Student: The target is protein YhgF from Bacillota: MNIGVPTLTDIIEELKKPGRDPRDEMPKPILRSDVMKMEDLKVGMKLTGTVRNVVDFGAFVDIGVKQDGLVHLSEMSDKFIKNPMEVVEVGDIVNVTIISIDIDRQRIGLTMKTGKDSKK

The starting nanobody, numbered sequentially along its chain, is: EVQLVESGGGLVQPGGSLTLSCAASGSITSTRILAWYRQAPGKKRELVAGIVEGFPPVYMDSVKGRFTISRDNAKNSVYLQMNSLRAEDTAVYYCAAIRQDRGSGLKYYWGQGTLVTVSS

In silico complex, binder last:
Amino acid sequence: MNIGVPTLTDIIEELKKPGRDPRDEMPKPILRSDVMKMEDLKVGMKLTGTVRNVVDFGAFVDIGVKQDGLVHLSEMSDKFIKNPMEVVEVGDIVNVTIISIDIDRQRIGLTMKTGKDSKK
Amino acid sequence: EVQLVESGGGLVQPGGSLTLSCAASGSITSTRILAWYRQAPGKKRELVAGIVEGFPPVYMDSVKGRFTISRDNAKNSVYLQMNSLRAEDTAVYYCAAIRQDRGSGLKYYWGQGTLVTVSS
């Protein structure tokens, strides 16, 4: 007696190779259905984010959770700056590091100073 | 929704000191950014000092070293200590709370203003 049915299932799984998904080969934006939660975040984590707003004291950056993080003016550059608009504008993609998390108040502190250890 | 009421303005001599207070209705612990702005006759409203929880205060150059912003979450208030006052500090001073609405950008909540006059 031939056991062909389990083999057919194995053939189907082989055809669904992880790196052969047609959607992965298309150069277009992919909508993500899941949202990273603040509980997934840790201090020191390095992320990219999109600048959503710029205020006199810094910039709000969307890092993939419901709550935007804040890059304070003091954290935007190793050089003294007076105006956050000297460094960023709305829509910019920026590299940030998480420096504080307050889950109870839904606040995330960010820095753009990635070279803190480069000028000791 | 936050309502803000400033107090402490008045007439003061050059070199004098004055403390402005801003009492908030509703909890300011949910408001990450609090600030003092001022508007002199014929000029645009400008930032004087800002405080973001967890970060150093930001001051405009002309007031740095003379003014001090602070917040007291237990009293639901924000303060501006003004020392070494000058004639150019004459303005209506406004307390502001700044909230980021992810879909609508920034929302500023303003008090009614309190007049500070520095005159001999």
């Amino acid at each position: 007696m031939n056991i062909g049915v389990p083999t057919l299932t194995d053939i189907i799984e082989e055809l669904k190779k992880p790196g052969r998904d047609p959607r992965d080969e298309m150069p277009k934006p992919i909508l993500r259905s899941d949202v990273m939660k603040m509980e997934d975040l840790k201090v020191g984590m390095k992320l990219t984010g999109t600048v959503r707003n710029v205020v006199d004291f810094g910039a709000f950056v969307d890092i993939g959770v419901k709550q935007d993080g804040l890059v304070h003016l003091s954290e935007m550059s190793d050089k003294f700056i007076k105006n956050p608009m000297e460094v960023v504008e709305v829509g910019d993609i920026v590299n940030v590091t998480i420096i504080s998390i307050d889950i109870d108040r839904q606040r995330i502190g960010l820095t753009m100073k990635t070279g803190k250890d480069s000028k000791k | 929704e936050v309502q803000l009421v400033e107090s402490g303005g008045g007439l003061v001599q050059p070199g004098g000191s004055l403390t402005l207070s801003c009492a908030a209705s509703g909890s300011i612990t949910s408001t990450r950014i609090l600030a003092w702005y001022r508007q002199a006759p014929g000029k645009k409203r400008e930032l004087v000092a800002g405080i973001v929880e967890g970060f150093p205060p930001v001051y405009m150059d002309s007031v740095k070293g003379r003014f001090t912003i602070s917040r007291d979450n237990a009293k639901n208030s924000v303060y501006l200590q003004m020392n070494s006052l000058r004639a150019e500090d004459t303005a209506v001073y406004y307390c502001a709370a700044i909230r980021q609405d992810r879909g609508s950008g920034l929302k500023y909540y303003w008090g009614q203003g309190t007049l500070v006059t520095v005159s001999s």

All structures and binding outcomes here are model predictions, not measurements.

How does T31Y/G50Q/V52T/I98F fare?

Tutor: It ranks worse than the starting design. Originally, binder Val52 in CDR2 rests against target Phe57, Leu70 and His72, and binder Ile98 in CDR3 also meets Phe57. The mutant cannot be placed reliably, and no single substitution can be blamed.

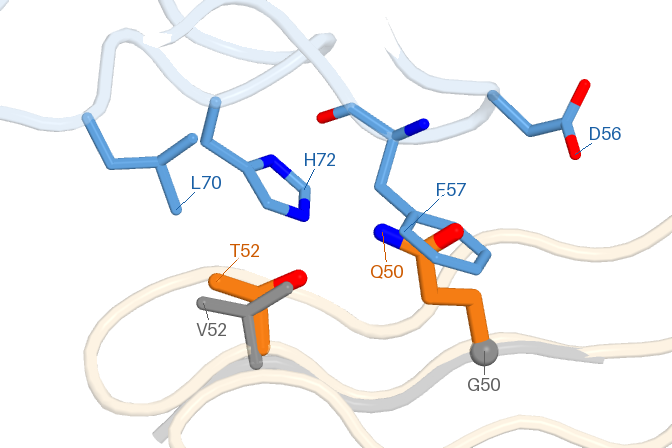
V52T and G50Q on the earlier pose near target Asp56, Phe57, Leu70 and His72, with old side chains gray, new ones orange and target residues blue. Dashes in these pictures mark polar contacts in a single prediction; the text counts only contacts that most of the models share.

Student: What about F55R in CDR2?

Tutor: It comes out behind the start. Binder Phe55 lies against target His72, Glu75 and Ile99. Arginine yields no dependable pose, so perhaps this patch suits a ring better than a flexible, charged chain.

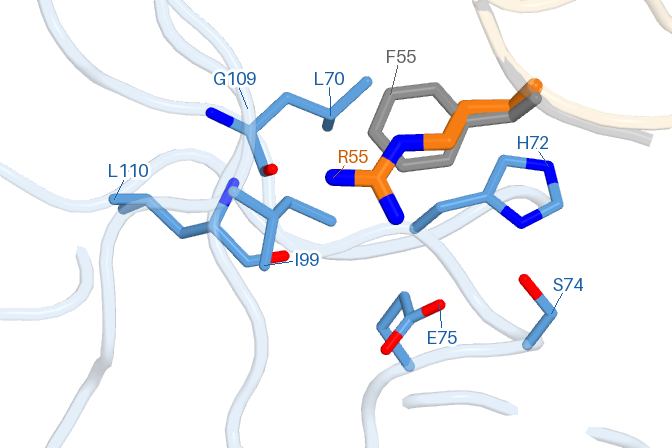
F55R on the earlier pose, near target His72, Glu75 and Ile99.

Student: And T31Y/R32Y/F55L/P56L?

Tutor: This is predicted to destabilize the complex. Besides removing that ring, it replaces binder Arg32 in CDR1, which contacts target Leu70 and Arg107 and hydrogen-bonds to the Ile108 backbone. Either loss could matter, but the mutant's placement is uncertain.

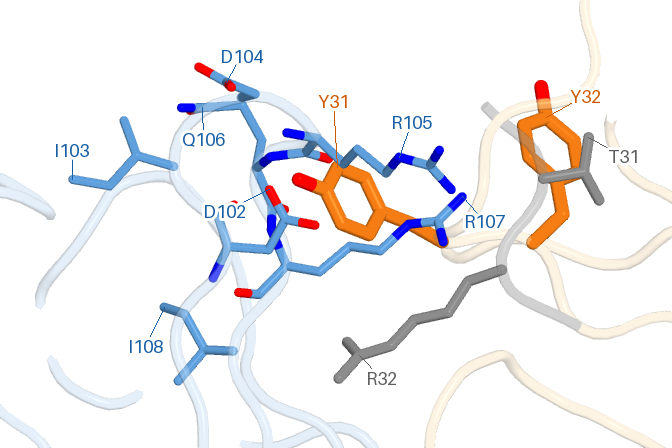
R32Y and T31Y on the earlier pose, near target Arg105, Arg107 and Ile108.

Student: What does G50Y/V52F/L106A/Y108F do?

Tutor: It ranks worse, leaving the start as the current lead. Two CDR2 positions beside target Phe57 gain large rings, while binder Leu106 in CDR3, which covers target Asn53, Val55 and Phe60, shrinks. Crowding and lost packing are plausible, though there is no reliable pose to check.

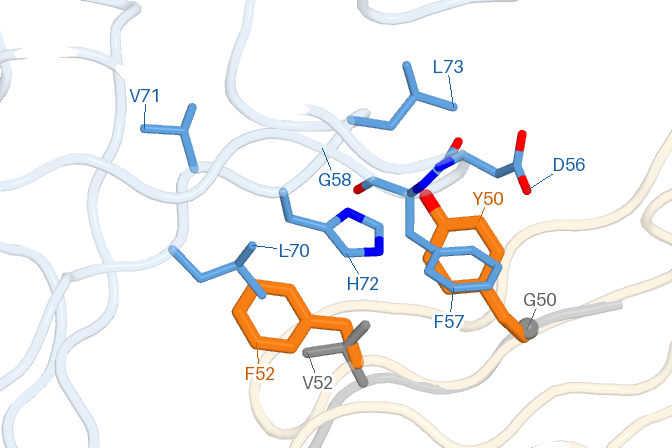
V52F and G50Y on the earlier pose, near target Phe57, Leu70 and His72.

Student: How about V58K in CDR2?

Tutor: It ranks far better and becomes the current lead. Valine simply lies against target Phe57. Lysine keeps that contact, reaches target Leu73 and hydrogen-bonds to the Asp56 backbone. Its long hydrocarbon stem and amino tip seem to supply both packing and polar bonding, outweighing losses elsewhere, such as binder Arg102's salt bridge to target Asp62.

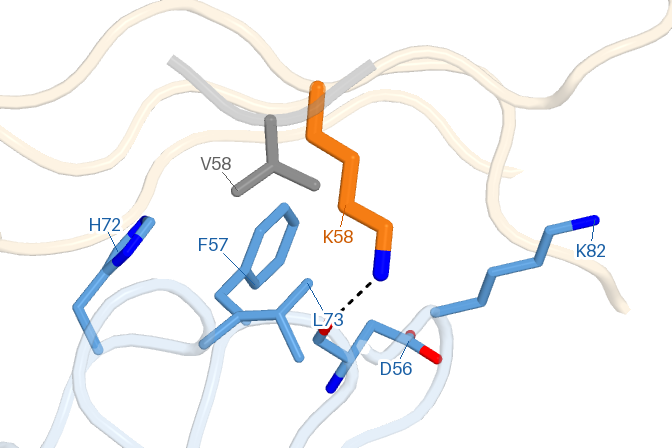
V58K with target Asp56, Phe57, Leu73 and Lys82.

Student: And E53K, in the same loop?

Tutor: That is predicted to destabilize the complex greatly. Binder Glu53 forms salt bridges with target Arg105 and Arg107. The mutant has no trustworthy pose, but reversing the charge probably turns attraction into repulsion.

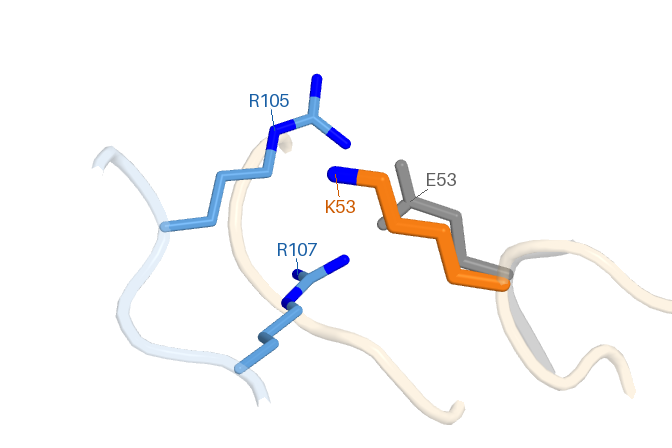
E53K on the earlier pose, beside target Arg105 and Arg107.

Student: What happens with I33R in CDR1?

Tutor: It comes out far behind the current lead. Binder Ile33 nestles against target Phe57 and Phe60. Burying a charge there is likely costly, although the model cannot settle where this mutant sits.

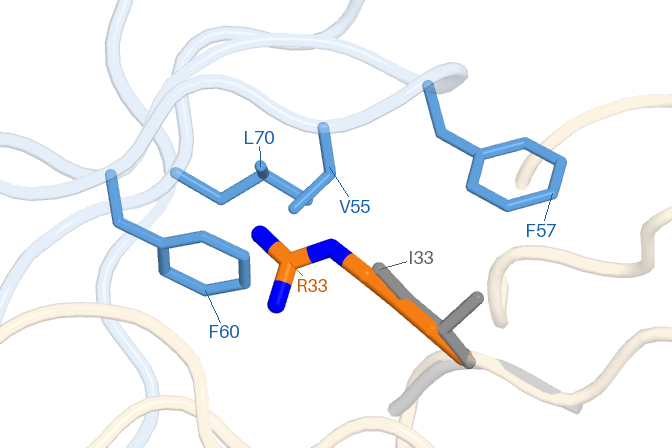
I33R on the earlier pose, near target Val55, Phe57, Phe60 and Leu70.

Student: What about Q100N in CDR3?

Tutor: It is predicted to stabilize the complex, and joins V58K in the current lead. Glutamine contacts target Phe60 and Asp68, bonding to the latter's backbone. Asparagine stays against Phe60, hydrogen-bonds to target Asn53 and Asp68, and bonds through its own backbone to target Gln67. The shorter amide apparently fits this polar patch better.

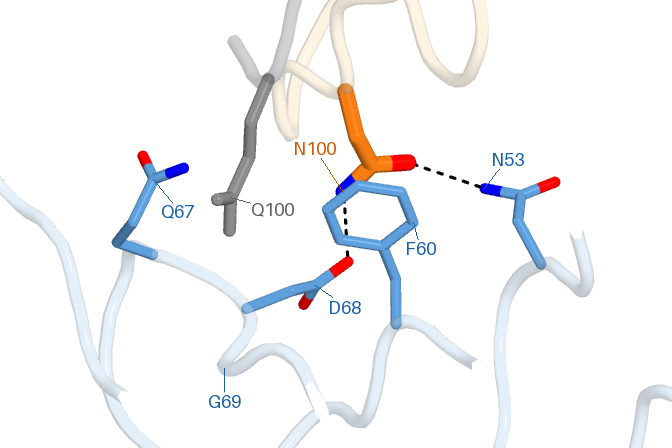
Q100N with target Asn53, Phe60, Gln67 and Asp68.

Student: How does S30D/R32Q/I33M/G50R compare?

Tutor: It ranks worse. Binder Arg50 gains a salt bridge to target Asp56, but the pose shifts, and binder Ala35, Tyr37 and Leu47 lose contacts around target Asp56 and Phe57. In CDR1, Gln32 lacks the bond to target Ile108, and Met33 misses target Phe60. The new bridge seems not to cover these losses.

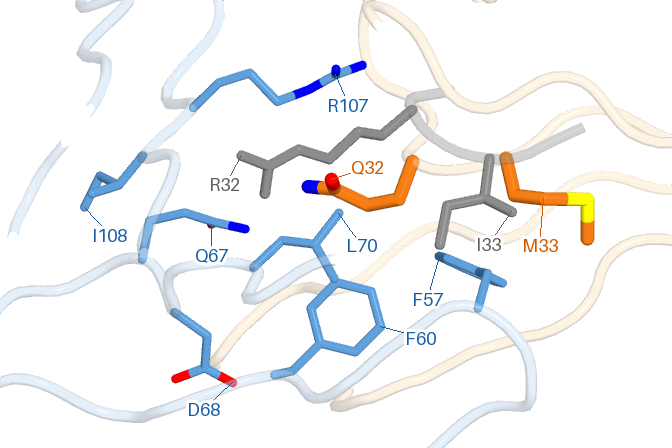
R32Q and I33M with target Phe57, Phe60, Arg107 and Ile108.

Student: And R32D alone?

Tutor: It falls behind in the prediction. Binder Arg32 sits near the similarly charged target Arg107, so an acid might look attractive. Yet aspartate makes no lasting contact, giving up the packing and the bond to target Ile108, while binder Glu53 loses its bridge to Arg107. Arginine's reach appears to outweigh the repulsion.

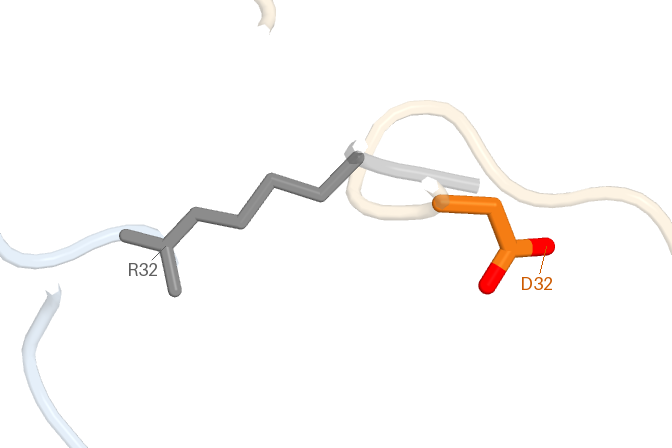
R32D, with the old binder laid onto the new pose and no target residue close enough to draw.

Student: What of T31W/R32Q/V52S/N100D?

Tutor: This mutant ranks far worse. Binder Ser52 loses valine's packing against target Phe57 and His72. Binder Asp100 loses asparagine's hydrogen bonds and puts a negative charge beside target Asp68. The bond to target Ile108 disappears too, so the cost may be shared.

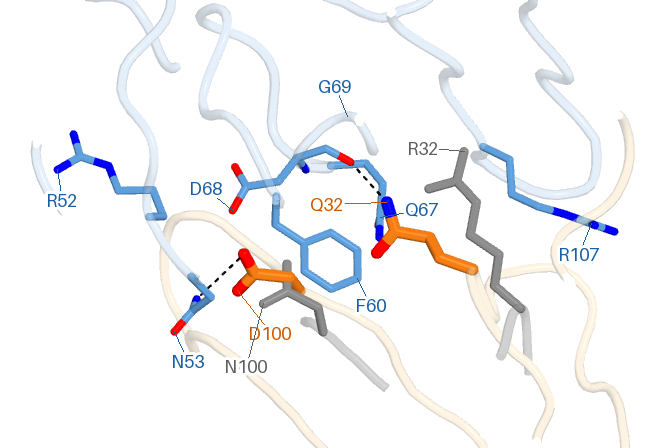
R32Q and N100D with target Asn53, Phe60, Asp68 and Arg107.

Student: What does F55Y do?

Tutor: It ranks about level, so the current lead stays. Either ring rests on target His72, and the added hydroxyl finds no evident partner.

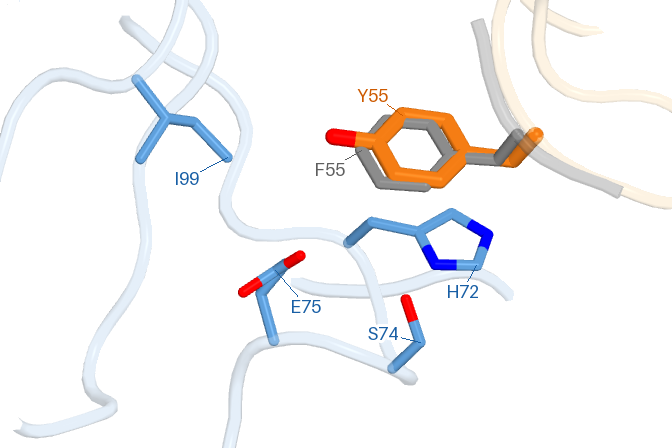
F55Y with target His72, Ser74, Glu75 and Ile99.

Student: And T31I in CDR1?

Tutor: The prediction hardly moves, and the substitution is not kept. Threonine and isoleucine both only graze target Arg107, suggesting that neither contributes much.

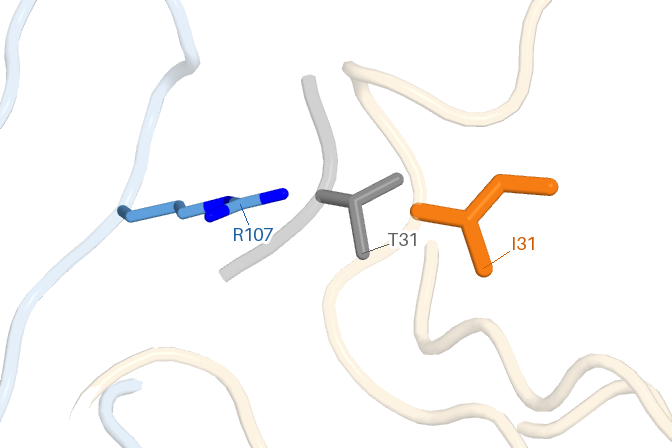
T31I beside target Arg107.

Student: How does L106S fare?

Tutor: It is predicted to destabilize the complex. Binder Leu106 lies across target Asn53 and Val55, whereas serine retains only Asn53, and the pose shifts. A larger nonpolar side chain probably helps seat CDR3.

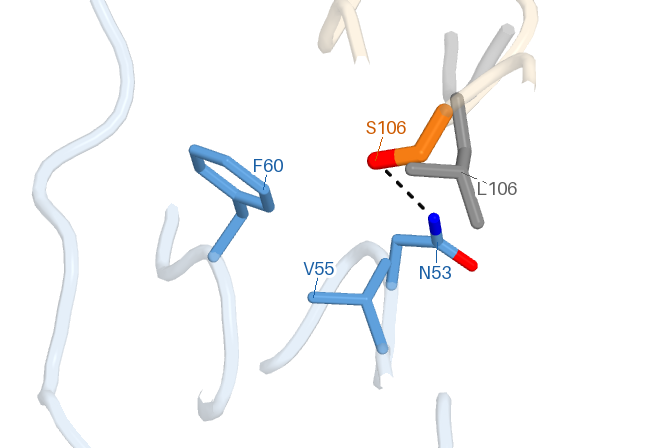
L106S near target Asn53, Val55 and Phe60, with the old binder laid onto the new pose.

Student: What about G50D?

Tutor: It comes out far behind. Binder Gly50 just brushes target Phe57. Aspartate gains a hydrogen bond to target His72, but binder Ala35 and Val52 come off Phe57, and binder Lys58 loses its bond to the target Asp56 backbone. Glycine may leave the room its neighbors need.

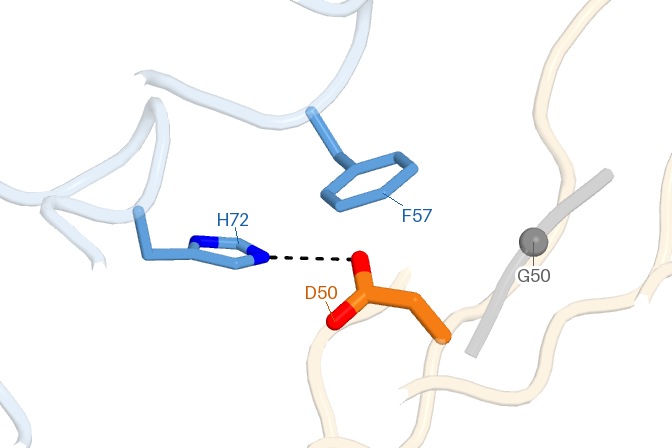
G50D with target Phe57 and His72.

Student: And F55T/K58Y/N100H/L106H?

Tutor: The prediction ranks it far worse. It replaces the ring against target His72, the leucine against target Val55, and binder Lys58 and Asn100, both hydrogen-bond partners for the target. No convincing pose emerges, and the individual effects cannot be separated.

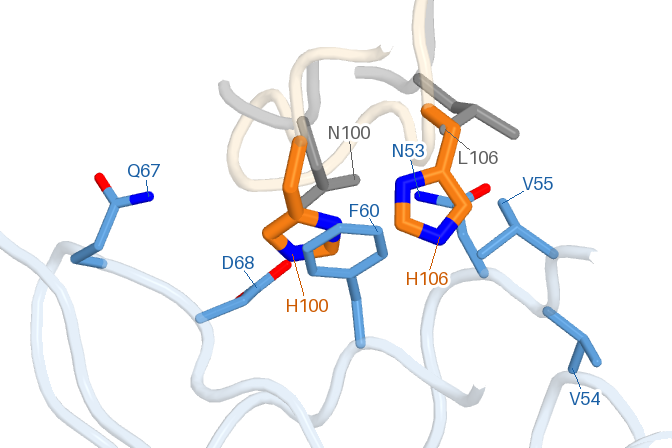
L106H and N100H on the earlier pose, near target Asn53, Val55, Phe60 and Asp68.

Student: How does I28T/F55Y/R102S/S104G compare?

Tutor: It comes out ahead and becomes the current lead. In CDR3, binder Gly104 makes a backbone hydrogen bond to target Asn53, where serine had no stable contact. Binder Ser102 still touches target Lys66 but gives up arginine's bonds to the target backbone and salt bridges to Asp62 and Asp68. Binder Tyr55 stays on target His72, and position 28 in CDR1 remains out of steady contact. Nearby, target Arg107 gains a hydrogen bond with binder Ser30 and loses one with Thr29. Glycine's flexibility may help, but no mutant isolates it.

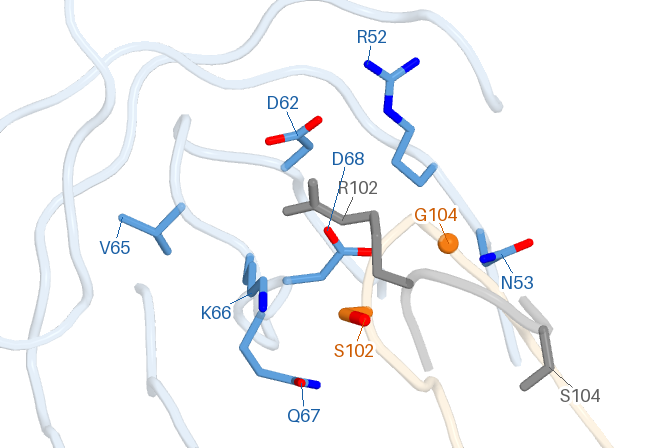
R102S and S104G with target Asn53, Asp62, Lys66 and Asp68.

Student: Which design is best overall?

Tutor: The one carrying I28T/F55Y/V58K/Q100N/R102S/S104G, which ranks far better than the start and has a confidently predicted interface: EVQLVESGGGLVQPGGSLTLSCAASGSTTSTRILAWYRQAPGKKRELVAGIVEGYPPKYMDSVKGRFTISRDNAKNSVYLQMNSLRAEDTAVYYCAAIRNDSGGGLKYYWGQGTLVTVSS

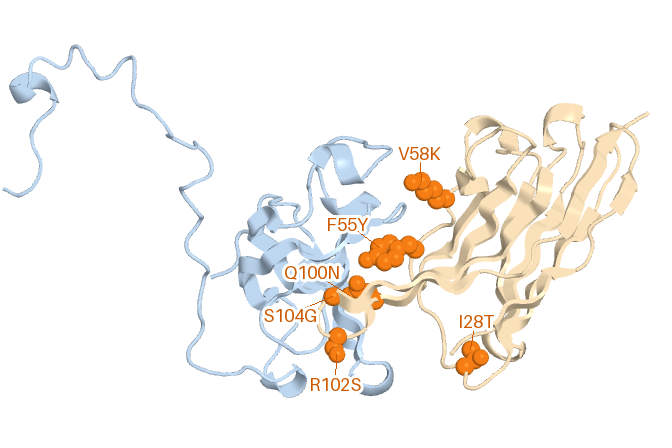
The whole final complex, with the target pale blue, the binder pale orange and side chains that differ from the start as orange spheres.

Student: What does this target want from a binder?

Tutor: The predictions favor nonpolar packing around target Phe57, supplied by binder Ile33, Ala35, Leu47, Val52 and Ile98, with glycine leaving space at 50. The clearest gains come from lysine at binder position 58, which combines packing with bonds to the target backbone, and asparagine at 100, a short neutral amide bonding to target Asn53 and Asp68.

Around that core, they favor an acid at binder 53 facing target Arg105 and Arg107, arginine at 32 reaching target Ile108, an aromatic ring at 55 against target His72, and leucine at 106 against target Val55.

They disfavor a positive charge at binder 33 or 53, short polar replacements at 32 or 106, and new polar contacts from position 50 that come at the expense of packing around target Phe57.